Antibody variants against a CdiI immunity protein domain-containing protein

The target is a CdiI immunity protein domain-containing protein from Cyanobacteriota: MTAFLEAFWHGEGIGDGGDLEEALQAYVEVKPDDDDWPAACAAEGAEPRIERFASFEAYLDNEDALEVIPVSAQMIVDALAQRSA

The starting antibody Fv, with its heavy chain (HC) and light chain (LC) each numbered sequentially, is: VH: EVQLLESGGGLVQPGGSLRLSCAASGFTFRLYFMSWVRQAPGKGLEWVSSISRRGSFSYYADSVKGRFTISRDNSKNTLYLQMNSLRAEDTAVYYCARIVFSGPPQGIIFDVWGQGTTVTVSS VL: QAVLTQPASLSASPGASASLTCTLRSGISVGSKHIYWYQQKPGSPPQYLLRYYSDSDKQQGSGVPSRFSGSKDASANAGILLISGLQSEDEADYYCMIWHDNRHVFGGGTKLTVL

Here is the predicted structure of the unmutated complex.
Amino acid sequence: MTAFLEAFWHGEGIGDGGDLEEALQAYVEVKPDDDDWPAACAAEGAEPRIERFASFEAYLDNEDALEVIPVSAQMIVDALAQRSA
Amino acid sequence: EVQLLESGGGLVQPGGSLRLSCAASGFTFRLYFMSWVRQAPGKGLEWVSSISRRGSFSYYADSVKGRFTISRDNSKNTLYLQMNSLRAEDTAVYYCARIVFSGPPQGIIFDVWGQGTTVTVSS
Amino acid sequence: QAVLTQPASLSASPGASASLTCTLRSGISVGSKHIYWYQQKPGSPPQYLLRYYSDSDKQQGSGVPSRFSGSKDASANAGILLISGLQSEDEADYYCMIWHDNRHVFGGGTKLTVL
Repeated sequence: MTAFLEAFWHGEGIGDGGDLEEALQAYVEVKPDDDDWPAACAAEGAEPRIERFASFEAYLDNEDALEVIPVSAQMIVDALAQRSA
Repeated sequence: EVQLLESGGGLVQPGGSLRLSCAASGFTFRLYFMSWVRQAPGKGLEWVSSISRRGSFSYYADSVKGRFTISRDNSKNTLYLQMNSLRAEDTAVYYCARIVFSGPPQGIIFDVWGQGTTVTVSS
Repeated sequence: QAVLTQPASLSASPGASASLTCTLRSGISVGSKHIYWYQQKPGSPPQYLLRYYSDSDKQQGSGVPSRFSGSKDASANAGILLISGLQSEDEADYYCMIWHDNRHVFGGGTKLTVL
């Protein structure tokens, strides 16, 4: 089974991926060219997080997430450094 | 306001290829899973393929797996379906549909549909 | 063996109720599935109606009248779409759908005639 990860920002799903690196790209696609974006994205109240599920089927069947990963500004900085056009 | 408009349908011979497009407007396209659903003349609905927000995941009905490829270009707000090795049974109206996830537990809903584009596979 | 089975047609009078069934194949429990319902009028694309998992976990589509409701019949292993107070505009094809085995699976559809 391929894992499914969903990225959240302000309580809404904004992206997804098969691993953490892919799911984190959701945060750099929102405002990709803003130098202050990592801090703005992780600002208080935004609560960026990634939920990891065993599979897409597990996600759709409302199984519990295996892990809830809070997203830090540093994680977004790292994602920006790895962003592809 | 929210619109999906399919194009690229037509008449094609068995074994041929065709590329469908779906132009999206009135919403932020990159935030939604997208789907193709088809309906053969006088028949019911058949799901064909779906694709995740960034295209990281795509999945297919068994009847088209290996022959059809779903893709999207979020910079152009466009969904695609590349159809290869076409067969007579692929003859249908092809609908583009937007997927929305509804509340806990996560429900998967085709909430917006295009008007469809007709594909006819015939000698 | 079809995953979902729906009767091909159903007729009912204006003002009456129609109960549309969506029976799951043996080996798939209706209790573990979200049941989605779509309406399609002639010449038009389908429209989402509602989803039912349980009385505490269900969702009505935007603008869908409350006379449309979902339920399950566990003894028949079936999802149910109930349409009460039938109106002529309810004449349409109705499809159920489930997520199963990495696929969105539709039933064959029921043509509802309001006479």

Every structure and binding outcome here is a computed prediction, not a measurement.

Gain, loss or no change from LC D101N in CDR-L3, with the starting design as the reference?

Prediction: No change. LC Asp101 only grazes target Glu57, and the uncharged asparagine has no lasting contact. LC Trp99 picks up a hydrogen bond to target Asp61 without evident benefit. The reference keeps its aspartate.

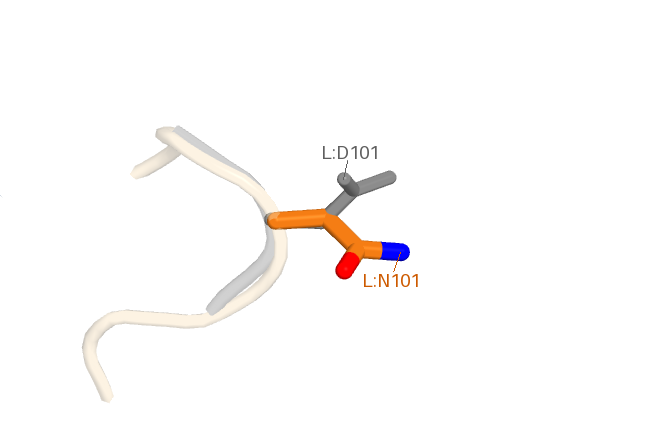
LC D101N is shown with the old binder overlaid on the new pose; old side chains are gray, new ones orange and target residues blue, though none is close enough to draw here. In every panel, a dashed line is a polar contact in that particular model; some don't hold up in repeat predictions, and the text doesn't count them.

Should HC F33W in CDR-H1 be avoided?

Prediction: Yes, modelled binding drops sharply. HC Phe33 rests against target Phe4, Asp16 and Phe56, whereas tryptophan leaves the antibody without a reliable placement. The larger ring may not fit this space. Phenylalanine stays.

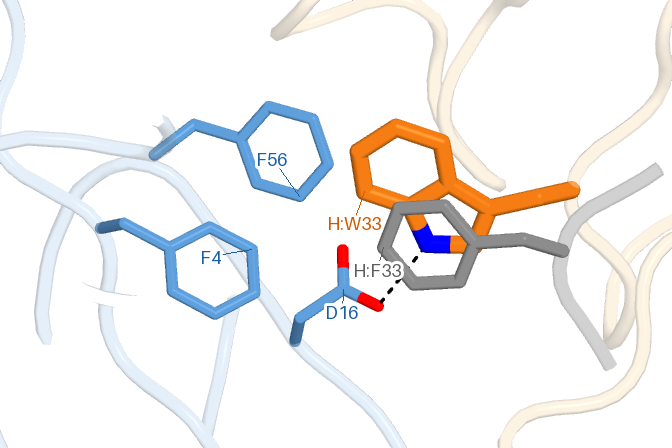
HC F33W is shown with target Phe4, Asp16 and Phe56.

Does HC F33M hurt or help binding to the target?

Prediction: It is expected to hurt badly. Again, no trustworthy complex emerges. Methionine is hydrophobic but flexible and has no ring, so together with the tryptophan result, this suggests that the site needs both the size and the flat shape of phenylalanine. The reference stands.

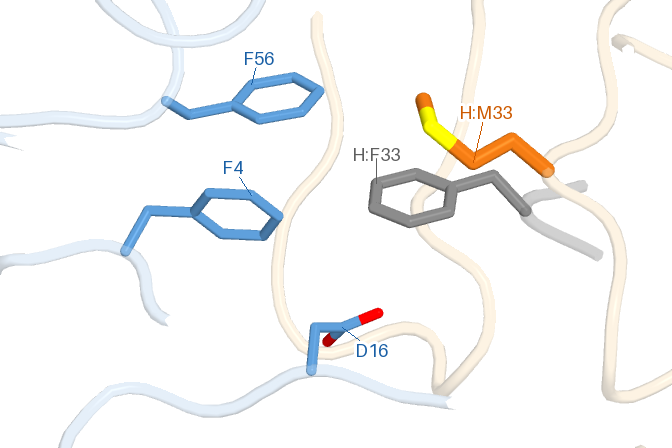
HC F33M appears beside target Phe4, Asp16 and Phe56.

Is the HC Q106R variant, altered in CDR-H3, predicted to be the better binder here?

Prediction: Yes, predicted far better. HC Gln106 simply leans on target Tyr59. Arginine keeps that contact, hydrogen bonds to the tyrosine's backbone, and lies against target Asn62, bonding to it through both side chain and backbone. Its reach and hydrogen-bond donors probably explain the gain. LC Trp99 also gains a hydrogen bond to target Asp61. This variant becomes the reference.

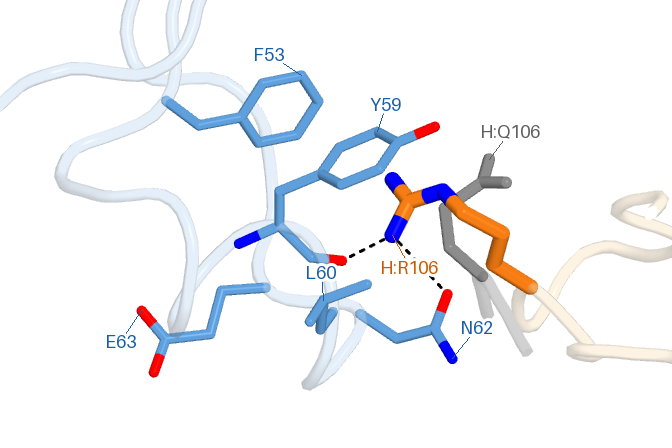
HC Q106R is shown with target Phe53, Tyr59, Leu60, Asn62 and Glu63.

For binding to the target, is LC W99F in CDR-L3 an upgrade or a downgrade?

Prediction: Neither; it is modelled as a sideways move. Phenylalanine still touches target Leu60 but lacks the ring nitrogen that bonds to target Asp61, so that hydrogen bond appears dispensable. The reference retains tryptophan.

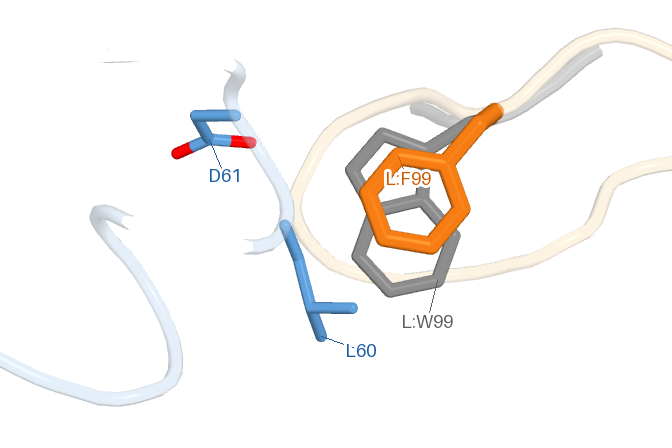
LC W99F appears with target Leu60 and Asp61.

How would you describe the impact of HC F33V+R106L on binding?

Prediction: Strongly negative, most likely. The variant cannot be placed on the target with confidence. Valine removes the ring that meets target Phe56, and leucine cannot supply arginine's side-chain hydrogen bonds to target Tyr59 and Asn62. Either or both could be responsible, and neither is kept.

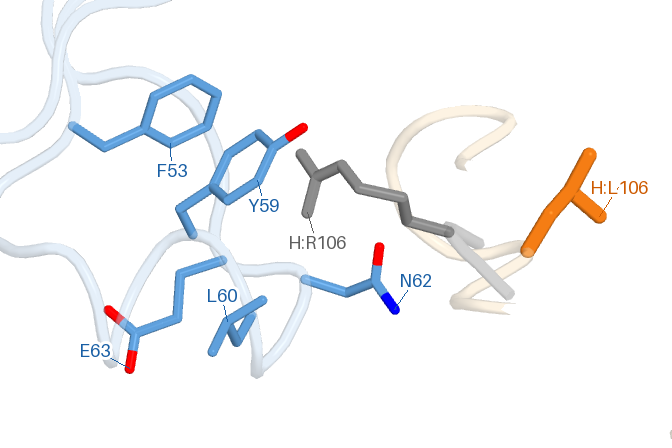
HC R106L is shown near target Tyr59, Asn62 and Glu63, with the variant overlaid on the earlier design's pose.

Gain, loss or no change from HC Y59H in CDR-H2?

Prediction: No change. HC Tyr59 lies against target Phe56 and Leu60, while histidine reaches only Phe56. A smaller polar ring seems adequate, but the reference keeps tyrosine.

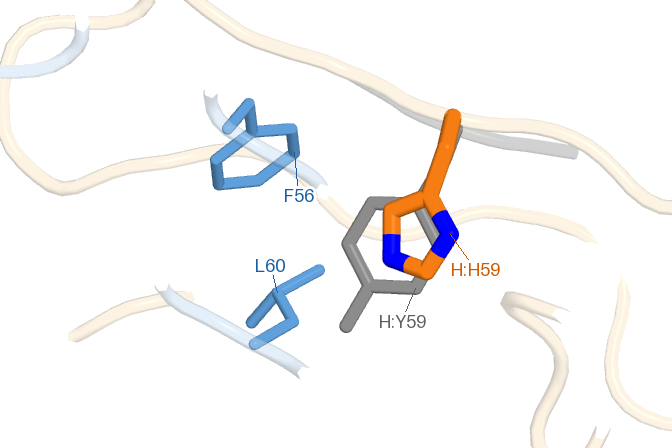
HC Y59H is drawn with target Phe56 and Leu60.

Should HC Y59F be avoided?

Prediction: Yes, computed binding drops. Phenylalanine touches target Phe56 and Leu60 just as tyrosine does, so the contacts do not explain the loss. Since histidine is tolerated, a polar group on the ring may matter. Tyrosine stays.

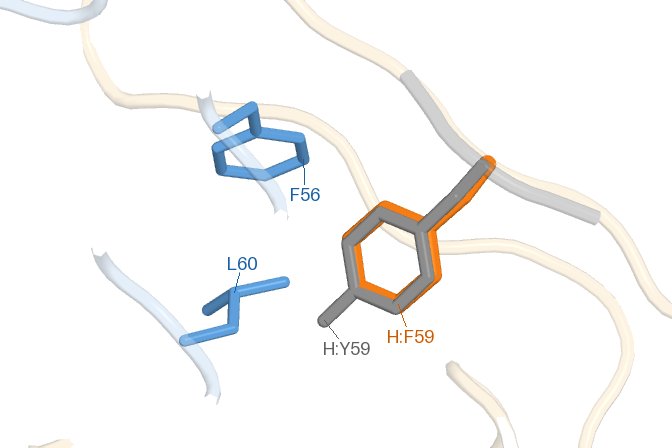
HC Y59F appears beside target Phe56 and Leu60.

Does HC R54S in CDR-H2 hurt or help binding?

Prediction: It is expected to help. HC Arg54 touches target Gln25 and forms a salt bridge with target Glu29. Serine instead settles against Asp16 on a target strand, making side-chain and backbone hydrogen bonds. This close fit apparently outweighs losing the salt bridge and the packing of HC Arg106 against target Asn62. The mutation joins the reference.

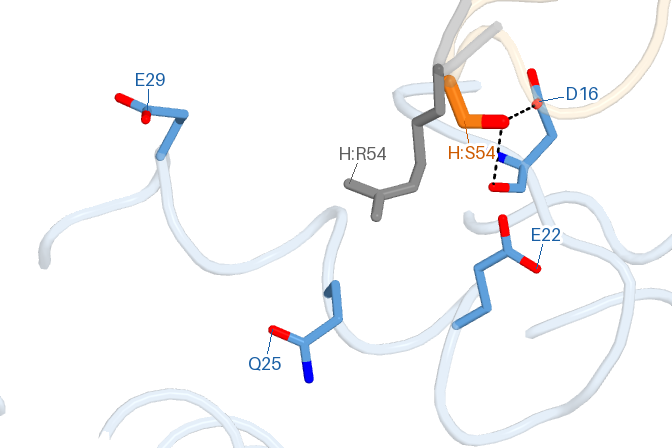
HC R54S is shown with target Asp16, Glu22, Gln25 and Glu29.

Is the HC L31F+F57L variant predicted to be the better binder here?

Prediction: No, predicted worse. In CDR-H1, HC Phe31 keeps leucine's contact with target Ile14 and adds Glu29. In CDR-H2, HC Leu57 holds target Phe4 and Phe56 but loses Thr2, Gly17 and Gly18, and some packing shifts elsewhere. Glycines expose backbone that a flat ring covers well, so removing the ring is a plausible cause, though neither mutation is tested alone. Both are set aside.

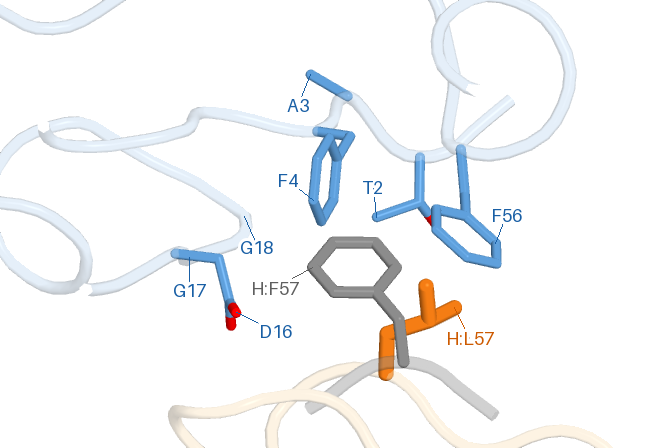
HC F57L is drawn with target residues including Thr2, Phe4, Gly17, Gly18 and Phe56.

For binding to the target, is HC I108M + LC N102L an upgrade or a downgrade?

Prediction: A modelled upgrade. In CDR-H3, HC residue 108 only brushes target Leu60, whether isoleucine or methionine. In CDR-L3, LC Leu102 turns asparagine's faint contact with target Glu57 and Asp61 into steady packing, perhaps against the carbon portions of those acidic residues. HC Arg106 also gains contact with target Phe53 and Asn62 and a hydrogen bond to the backbone of target Glu63. The credit cannot be divided, and both mutations enter the reference.

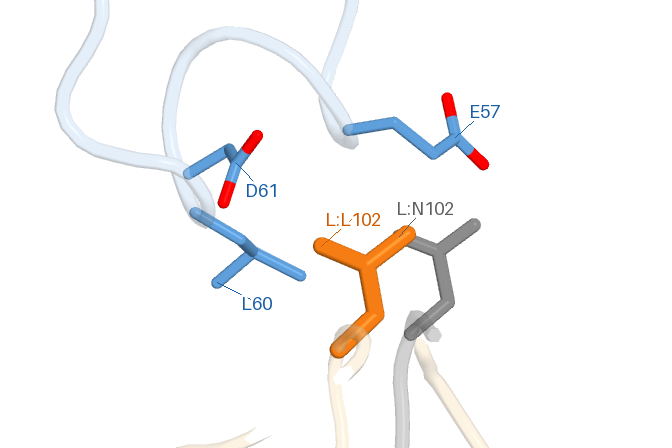
LC N102L appears with target Glu57, Leu60 and Asp61.

How would you describe the impact of HC F57V+R106N on binding?

Prediction: Most likely very negative. HC Val57 retains target Phe4 and Phe56 but gives up Thr2, Gly17 and Gly18. HC Asn106 loses arginine's packing and hydrogen bonds, merely skimming target Leu60, Asp61 and Asn62. Other CDR-H2 contacts rearrange, with HC Ser56 losing its bond to target Glu22. Both new side chains may be too short, though their separate effects are unknown. The reference is unchanged.

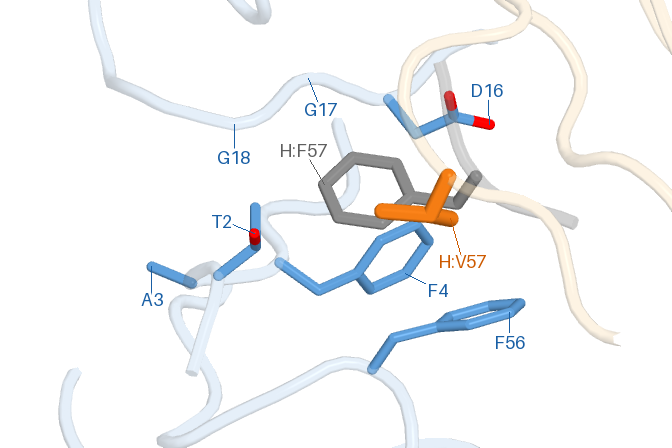
HC F57V is shown with target residues including Thr2, Phe4, Gly17, Gly18 and Phe56.

Gain, loss or no change from HC S54R?

Prediction: Loss. Arginine recovers its salt bridge to target Glu29 but surrenders serine's hydrogen bonds with target Asp16. This mirrors HC R54S and supports a preference for the small polar residue, which stays.

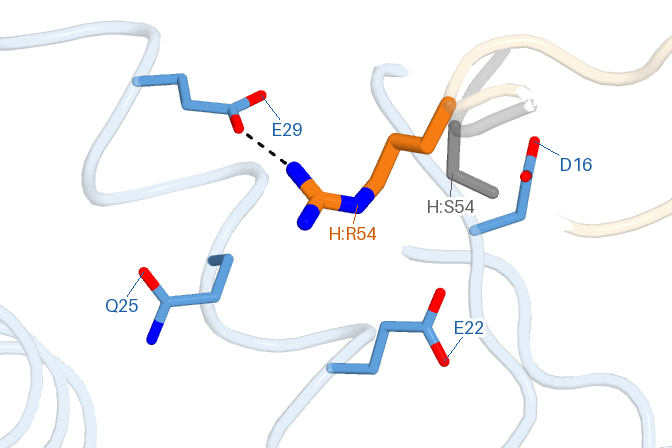
HC S54R appears with target Asp16, Glu22, Gln25 and Glu29.

Should HC T28K in CDR-H1 be avoided?

Prediction: Not necessarily; it is neutral. HC Thr28 has no stable contact, and lysine only just reaches target Glu29. HC Arg30 and Leu31 gain contacts with target Val28 and Glu29, respectively, but these seem too peripheral to matter. Threonine is retained.

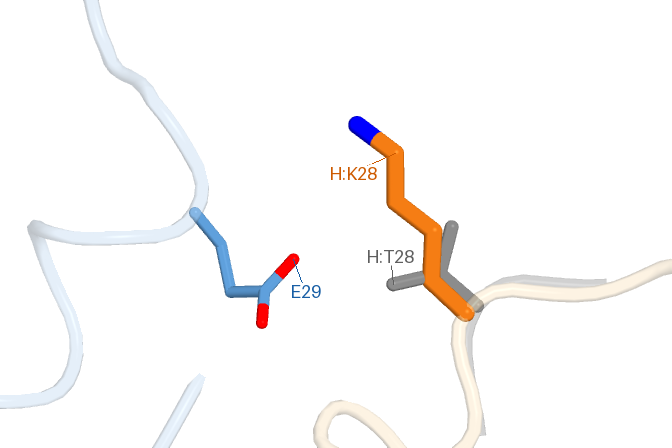
HC T28K is drawn with target Glu29.

Does HC S58G in CDR-H2 hurt or help binding?

Prediction: Neither; computed binding is about the same. Serine and glycine both make only glancing contact with target Phe56, suggesting that the side chain contributes little. The reference keeps serine.

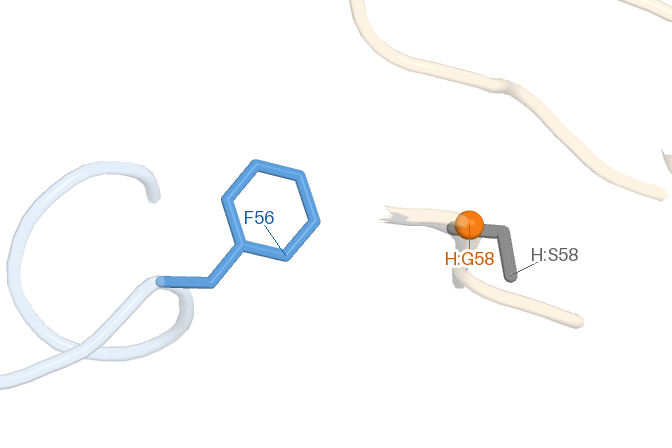
HC S58G is shown with target Phe56.

The best design overall carries HC R54S+Q106R+I108M and LC N102L, and is predicted to bind far better than the starting design. Its sequence is: VH: EVQLLESGGGLVQPGGSLRLSCAASGFTFRLYFMSWVRQAPGKGLEWVSSISRSGSFSYYADSVKGRFTISRDNSKNTLYLQMNSLRAEDTAVYYCARIVFSGPPRGMIFDVWGQGTTVTVSS VL: QAVLTQPASLSASPGASASLTCTLRSGISVGSKHIYWYQQKPGSPPQYLLRYYSDSDKQQGSGVPSRFSGSKDASANAGILLISGLQSEDEADYYCMIWHDLRHVFGGGTKLTVL

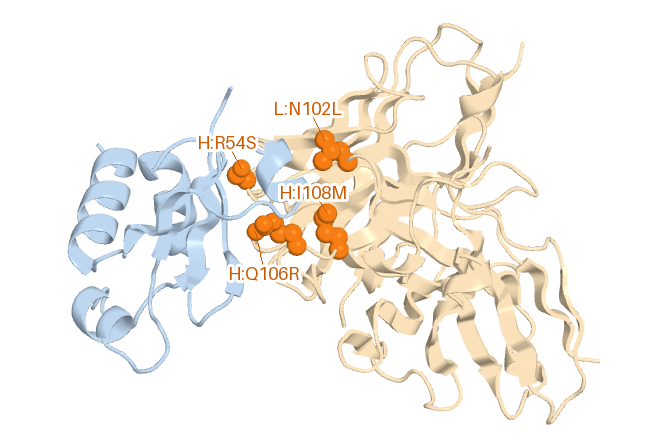
The whole final complex shows the target in pale blue and the binder in pale orange, with side chains that differ from the start as orange spheres.

Along the target's strands, the predictions favor a polar cluster around target Asp16: small hydrogen-bonding HC Ser52 and Ser54, and positively charged HC Arg53, which forms salt bridges with target Glu6 and Asp16. Nearby, HC Leu31 covers target Ile14, HC Ser56 bonds to target Glu22, and HC Arg30 pairs with target Glu29. A flat ring appears to suit HC position 57, where phenylalanine spans target Thr2, Phe4, Gly17, Gly18 and Phe56.

Around the target helix bearing Phe56, Tyr59 and Leu60, they favor phenylalanine at HC 33, a ring with a polar group at HC 59, and arginine at HC 106 to reach the target's backbone. Tryptophan or phenylalanine serves at LC 99, and LC Leu102 with HC Met108 is favored as a pair.

The predictions argue against tryptophan or methionine at HC 33, arginine at HC 54, phenylalanine at HC 59, and the tested combinations that shrink HC Phe57 or Arg106.